The target is a DUF2116 family Zn-ribbon domain-containing protein from Bacteroidota.

Target sequence: MKKICPVCNQEFEGRSDKKFCCDQCRNTYNNNKYADFSNQTRNINRILKSNRKILSDFFAKGVTKLNKERLLKAGYNFDYLTNIYTTRTGNTYHYCYDFGITNIEDNYFLIVEKKEYID

Starting minibinder sequence: QELELRLLSTREANGEEYSLYRDENGQSHVFKDDKEIYSGSKPYFLFFRIKNGKITAMAADENGNEIVLEQ

Modelled complex:
């Protein structure tokens, strides 16, 4: 199956799950995945990166279940996200890059780490 | 008439893939899966917003102004 590499824009052959022509292009993409393609969108990406940092900081401290008020006090902006995944059981995860949240009860959220979808 | 498109970024929402491309004339094209939903000068960044419980696919222009891609 012929495909176009998103990094170098060259044709390559691969299965449907192969996204890059080579490991070098894949590594380039992964190294730049939080970077924007221009400085002009800096304010929006700043919100998204700040959200990510807030979640990763809580996660690193072992604080993975917390109420909405704690997230708001930390400056988390619930209105901006990069990805949305819904599991087969109907649980919805809102990601800012590689960190996300899911509502688990009332005003409590669980912080999760991963780029892959969650079943 | 086929334009050459360079993929700039992707986002996913509930199994749907949003892709931003740049053509050889400098115009940007946004696809939802295989369907073009927007074209114009210089949307540079894709993201999602939640407004009134509704998820909205968004782009940003060169000044950071938000552009609604779908309503």
């Amino acid at each position: 199956m012929k495909k176009i590499c998103p990094v170098c824009n060259q044709e390559f052959e691969g299965r449907s799950d192969k996204k890059f022509c080579c490991d070098q292009c894949r590594n380039t993409y992964n190294n730049n995945k939080y970077a924007d393609f221009s400085n002009q969108t800096r304010n929006i990406n700043r919100i998204l990166k700040s959200n990510r940092k807030i979640l990763s900081d809580f996660f690193a401290k072992g604080v993975t279940k917390l109420n909405k008020e704690r997230l708001l006090k930390a400056g988390y902006n619930f209105d901006y996200l990069t990805n949305i995944y819904t599991t087969r059981t109907g649980n919805t995860y809102h990601y800012c890059y590689d960190f996300g949240i899911t509502n688990i009860e009332d005003n409590y959220f669980l912080i999760v780490e991963k780029k892959e979808y969650i079943d | 008439q086929e334009l050459e498109l360079r993929l700039l970024s992707t986002r996913e929402a509930n199994g749907e893939e949003y892709s931003l491309y740049r053509d050889e004339n400098g115009q940007s094209h946004v696809f939802k899966d295989d369907k073009e939903i927007y074209s114009g000068s210089k949307p540079y960044f894709l993201f999602f917003r939640i407004k009134n419980g509704k998820i909205t696919a968004m782009a940003a222009d060169e000044n950071g102004n938000e552009i609604v891609l779908e309503q």

All structures and binding effects here are computed rather than measured, so they may be mistaken.

## Round 1: R6Y/Y44R/A60R

In the starting binder, Tyr44 rests against target Ser38 and Ala60 against target Thr41, while Arg6 has no lasting contact. Is R6Y/Y44R/A60R an upgrade or a downgrade?

A large predicted downgrade. The variant cannot be placed reliably on the target. Two long, charged arginines may fit poorly around target Ser38 and Thr41, though no single mutation can be blamed.

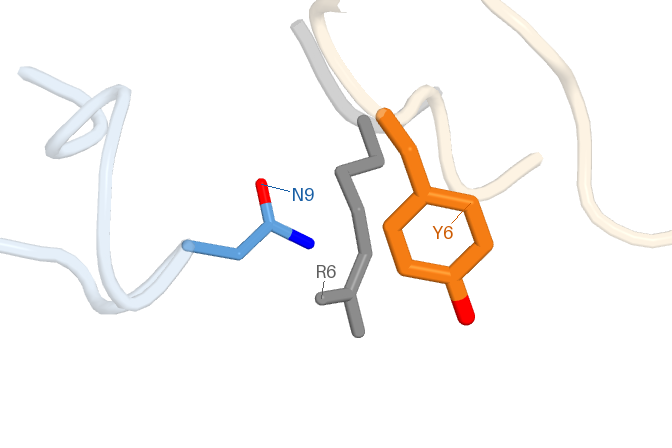
R6Y near target Asn9, with the variant overlaid on the earlier pose, the old side chain in gray, the new in orange and the target residue in blue. Here and below, any dashes link polar atoms that lie close in one sampled model; some don't hold up in repeat predictions, and the text doesn't count them.

## Round 2: L5H/I55W/A60H

Binder Ile55 touches target Ile84, Ala60 touches target Thr41, and Leu5 has no regular partner. Is the L5H/I55W/A60H variant a stronger binder?

No, it is predicted to be weaker. Trp55 still meets target Ile84, His60 now meets target Ile44, and binder Ile50 settles against target Asp79, but binder Phe45 loses target Thr41. The two bulky rings at the interface may disturb the fit nearby.

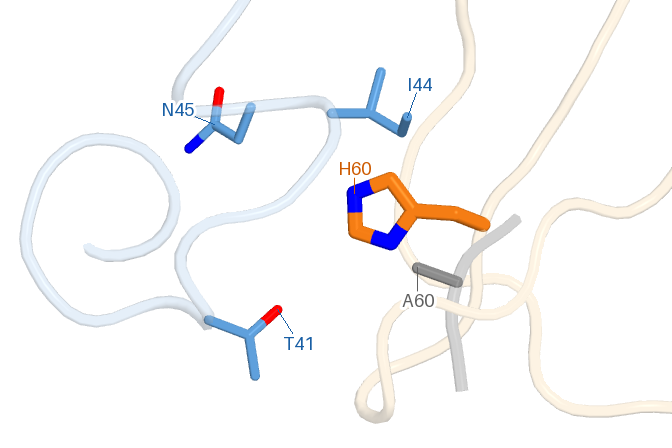
A60H with target Thr41, Ile44 and Asn45.

## Round 3: F47L/I55L/N63D

Binder Phe47 lies against target Ile44 and Tyr80, Ile55 meets target Ile84, and Asn63 grazes target Gln40. What does F47L/I55L/N63D do to affinity?

Predicted affinity decreases. All three positions keep their partners, although binder Ala60 loses target Thr41. Leucine may fill the space beside target Tyr80 less well than an aromatic ring, but that mutation is not tested alone.

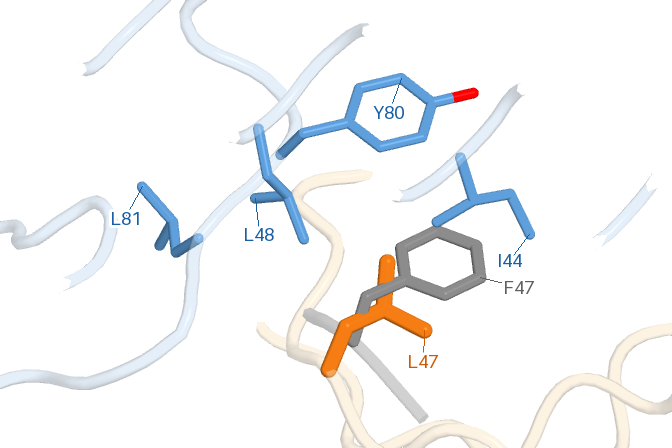
F47L with target Ile44, Leu48, Tyr80 and Leu81.

## Round 4: R11E

Binder Arg11, in the first strand, leans on target Thr82. Does R11E strengthen or weaken the complex?

It greatly weakens the modelled complex, leaving no dependable binding arrangement. Since this mutation comes alone, position 11 is responsible. Glutamate both shortens the side chain and reverses its charge, so this site probably prefers arginine's reach, its positive charge, or both.

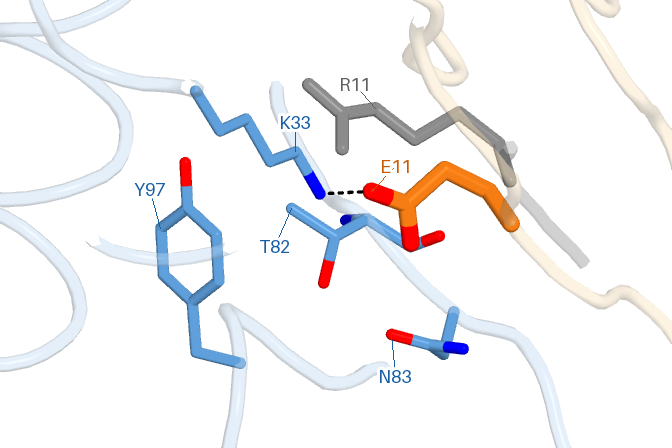
R11E with target Lys33, Thr82, Asn83 and Tyr97.

## Round 5: L8S/A13E/R49N

Binder Ala13 touches target Ile84, while Arg49 lies along target Tyr80 and hydrogen bonds to it. Leu8 makes no consistent contact. Is binding up, down or flat after L8S/A13E/R49N?

Far down, by prediction, and the complex is too uncertain to show new contacts. A charge beside hydrophobic Ile84 of the target could be costly, as could a shorter side chain at 49 or a first strand destabilized by serine.

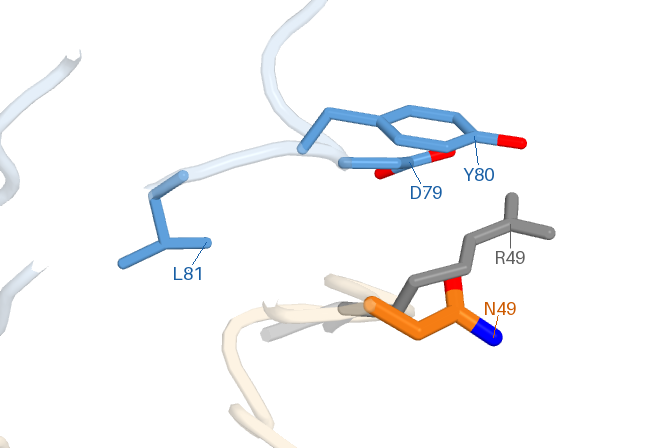
R49N with target Asp79, Tyr80 and Leu81, the variant overlaid on the earlier pose.

## Round 6: L5A/E12D/F47Y

The backbone of binder Glu12 hydrogen bonds to that of target Ile84. Binder Phe47 contacts target Ile44 and Tyr80, and Leu5 lacks a stable partner. How is binding affected by L5A/E12D/F47Y?

Negatively, in the prediction. Tyr47 keeps both partners, but the binder shifts. Asp12 only brushes target Thr86, positions 12 and 14 lose their backbone bonds to target Ile84, and binder Arg11 and Ala13 lose their packing. The losses cluster around position 12, suggesting that aspartate, a poor strand former, loosens the pairing.

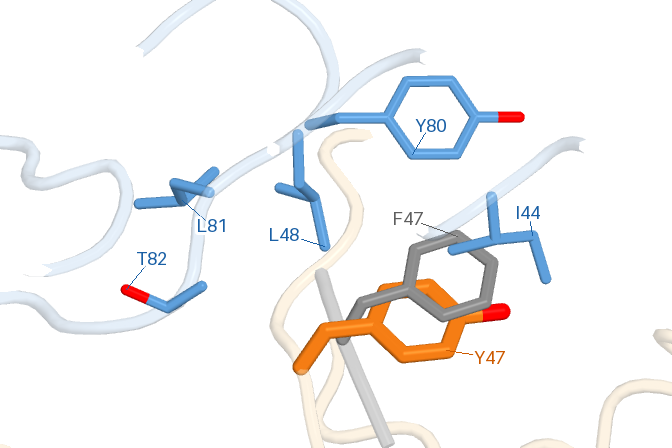
F47Y with target Ile44, Leu48, Tyr80, Leu81 and Thr82.

## Round 7: L7A/F48V/N63G

Binder Phe48 pairs its backbone with target Leu81 and covers Leu81, Thr82 and Ile84. Binder Leu7 touches target Pro6, and Asn63 skims target Gln40. Is L7A/F48V/N63G an upgrade or a downgrade?

A steep computed downgrade, with no trustworthy placement of the binder. All three side chains shrink, and lost hydrophobic packing at 7 or 48 is a plausible cause.

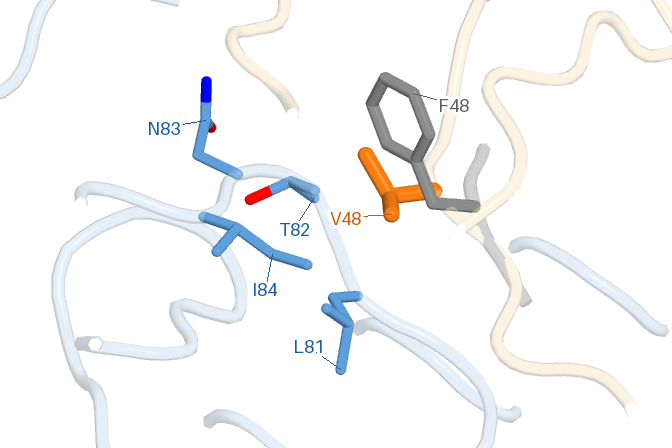
F48V with target Leu81, Thr82, Asn83 and Ile84.

## Round 8: L5N

Binder Leu5 sits in the first strand without a persistent target contact. Is the L5N variant a stronger binder?

No, it is expected to bind about as well and is not kept. Asn5 finds no partner either. Binder Phe45 and Ala60 both lose touch with target Thr41, apparently at little cost.

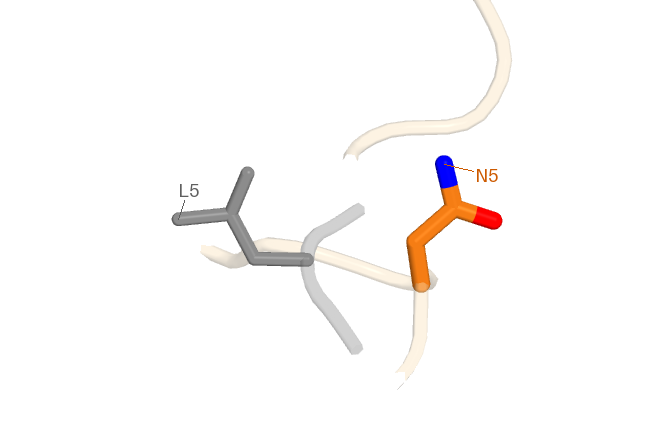
L5N, with the old binder overlaid on the new pose and no target residue near enough to draw.

## Round 9: A13V/S28L/R49K

Binder Ala13 sits against target Ile84, and Arg49 both touches and hydrogen bonds to target Tyr80. Ser28, in the third strand, has no lasting contact. What does A13V/S28L/R49K do to affinity?

Computed affinity decreases. Yet Val13 and Lys49 preserve the old interactions, and Leu28 gains none, so the contacts do not explain the loss.

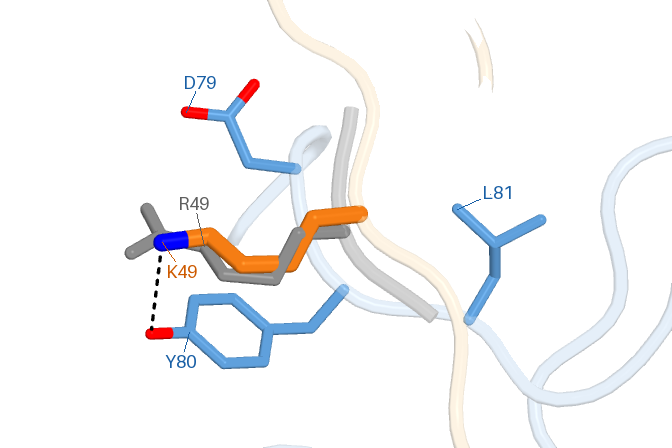
R49K with target Asp79, Tyr80 and Leu81.

## Round 10: N14E

Asn14, in a binder loop, pairs its backbone with target Ile84 and hydrogen bonds to the backbone and side chain of target Thr86. Does N14E strengthen or weaken the complex?

It is predicted to do neither and is set aside. Glu14 keeps the backbone pairing but gives up the Thr86 bonds, while binder Tyr44 picks up target Gln40. The bonds to Thr86 therefore seem dispensable.

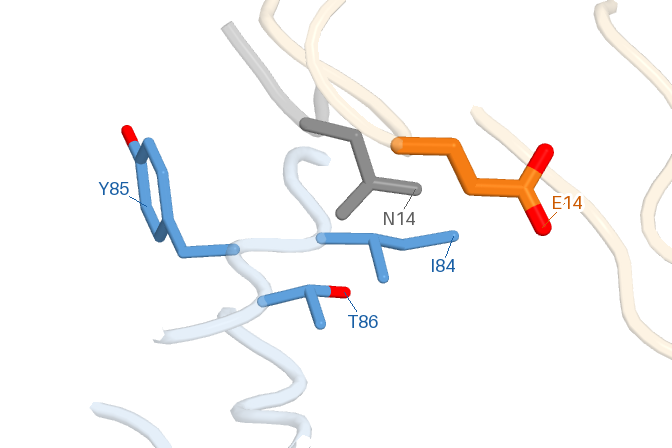
N14E with target Ile84, Tyr85 and Thr86.

## Round 11: L7V/N14I/F48M

Binder Leu7 meets target Pro6, Asn14 bonds to target Ile84 and Thr86, and Phe48 spans target Leu81, Thr82 and Ile84. Is binding up, down or flat after L7V/N14I/F48M?

Predicted binding is sharply down, and no reliable complex emerges. Valine may fall short of target Pro6, or branched isoleucine may strain the binder's loop, but this round cannot separate the three mutations.

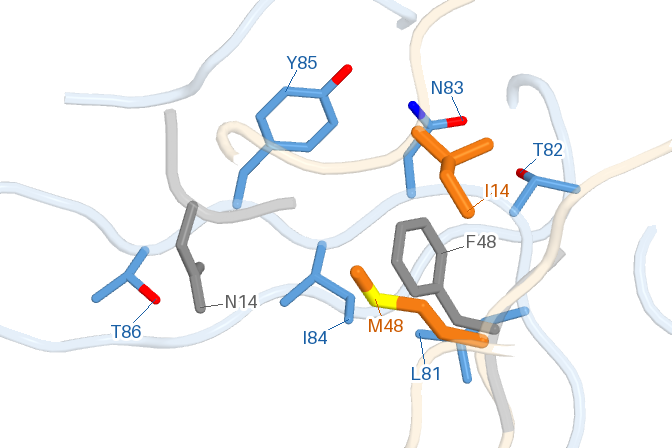
F48M and N14I with target Leu81 through Thr86, the variant overlaid on the earlier pose.

## Round 12: R49M

The starting design is still the running best, with its Arg49 lying against target Tyr80 and hydrogen bonding to it. How is binding affected by R49M?

Hardly at all, by prediction, and the mutation is not carried forward. Met49 keeps the packing without the hydrogen bond. Binder Ile50 gains packing with target Asp79, and Ala60 loses target Thr41. A long side chain beside Tyr80 may be all this position needs.

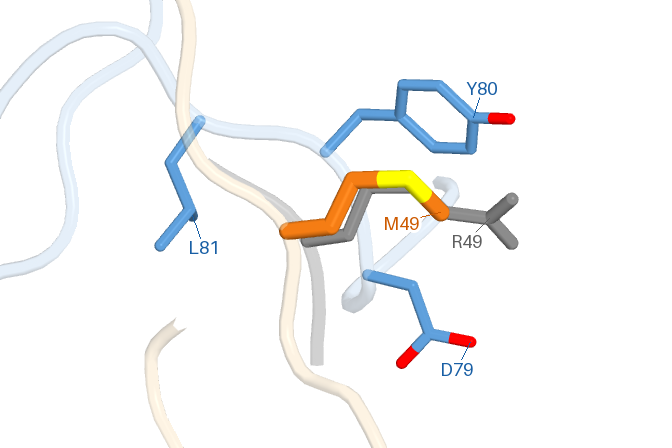
R49M with target Asp79, Tyr80 and Leu81.

## Round 13: Y44L/F47Y/F48M

Binder Tyr44 touches target Ser38, Phe47 meets target Ile44 and Tyr80, and Phe48 covers target Leu81, Thr82 and Ile84. Is Y44L/F47Y/F48M an upgrade or a downgrade?

A predicted upgrade, and this variant becomes the running best. Leu44 grazes target Phe37, Tyr47 retains both partners, and Met48 keeps only the backbone bond and packing with target Leu81. These contacts offer no clear reason for the gain, and no mutation earns individual credit. F47Y and F48M also appear in rounds 6 and 11, which suggests that those losses depend on the accompanying mutations.

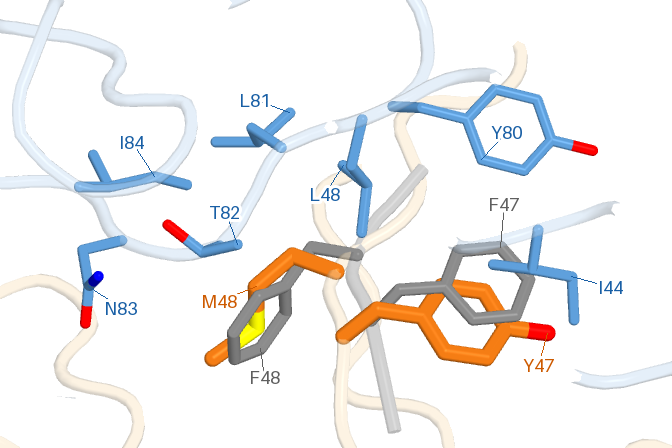
F48M and F47Y with target Ile44, Leu48 and Tyr80 through Ile84.

## Round 14: R6E

In the new running best, binder Arg6 has no regular contact with the target. Is the R6E variant a stronger binder?

No, its modelled binding is about the same, and Arg6 stays. Glu6 makes only glancing contact with target Tyr29. The charge reversal that is so costly at position 11 is tolerated here, probably because position 6 is peripheral.

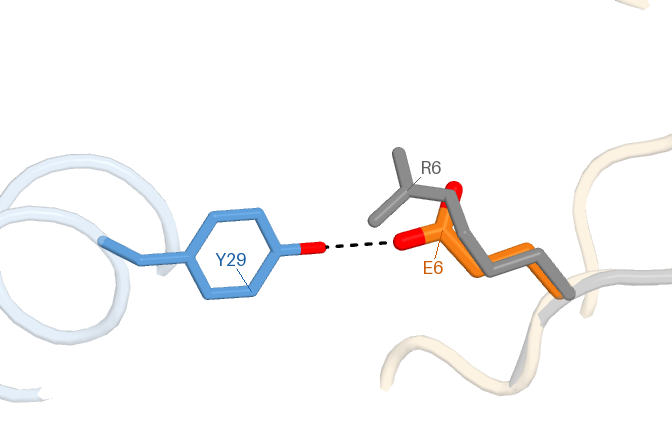
R6E with target Tyr29, the old binder overlaid on the new pose.

## Round 15: A60V

In the running best, Ala60 of the sixth strand only just reaches target Thr41 and Ile44. What does A60V do to affinity?

Predicted affinity increases, and A60V joins the running best. Val60 nestles against target Gln40 and Thr41, and binder Glu66 gains a hydrogen bond to Gln40. Binder Asn14 loses a bond to target Thr86, and Phae45 loses contact with target Ile44. Compact and well suited to strands, valine probably fills a small gap against the target helix. The larger arginine and histidine tried earlier may overfill it, though neither is tested alone.

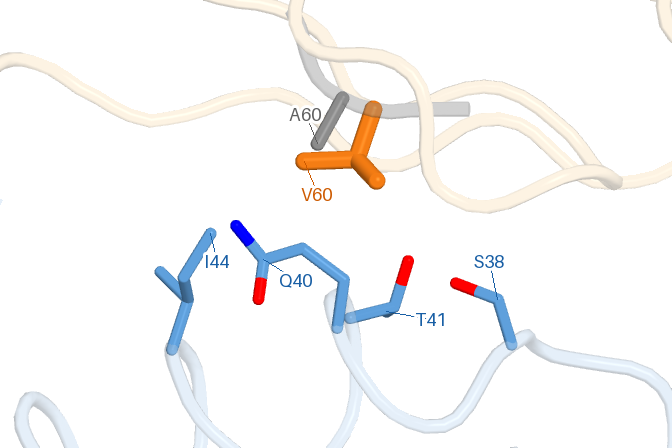
A60V with target Ser38, Gln40, Thr41 and Ile44.

## Round 16: T10S

Binder Thr10 makes a backbone hydrogen bond to target Asn83. Does T10S strengthen or weaken the complex?

It weakens the predicted complex severely, so Thr10 stays. Ser10 lacks that bond and merely brushes target Asn83 and Asp119. Binder Phe45 loses target Phe37, and Glu66 trades its bond to target Gln40 for contact with Ile44. Serine is just one methyl group smaller, but threonine's branching likely helps hold the strand in shape for binding.

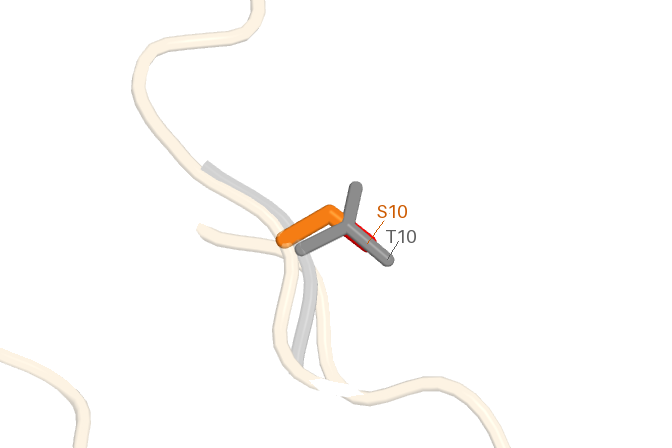
T10S, with no target residue near enough to draw.

## What the target wants

The best design overall carries Y44L/F47Y/F48M/A60V and is predicted to bind far better than the start, with a confidently modelled interface.

Final sequence: QELELRLLSTREANGEEYSLYRDENGQSHVFKDDKEIYSGSKPLFLYMRIKNGKITAMAVDENGNEIVLEQ

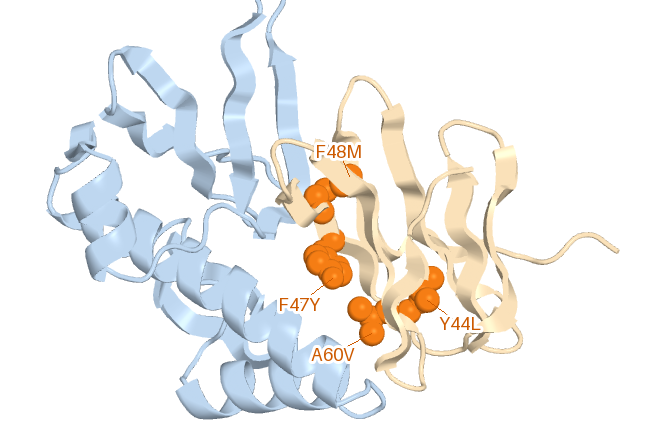
The whole final complex, with the target in pale blue, the binder in pale orange and the side chains that differ from the start as orange spheres.

The predictions favor a binder that pairs its backbone with the target's stretch from Asp79 to Ile84. Binder Glu12 bonds to target Ile84, Met48 to target Leu81, and Ile50 to target Asp79. The clearest side-chain preferences beside this pairing are branched threonine at 10 and arginine at 11, which in the final model touches target Thr82 and forms a salt bridge with target Asp119.

They also favor nonpolar packing around those bonds. Binder Ala13 and Ile55 meet target Ile84, an aromatic ring at 47 bridges target Ile44 and Tyr80, and a sizable hydrophobic residue at 48 covers target Leu81. Along the target's helical region, binder Phe45 reaches Tyr34, Phe37, Thr41, Asn45 and Leu48, while valine at 60 fits against target Gln40 and Thr41 better than alanine does. Binder positions 5, 6, 14 and 49 each tolerate at least one quite different side chain.

The predictions argue most clearly against serine at 10 and glutamate at 11. With less certainty, because the evidence comes from combined mutations, they also disfavor aspartate at 12, a negative charge at 13, smaller side chains at 7 and 47, valine at 48, and bulky residues at 60.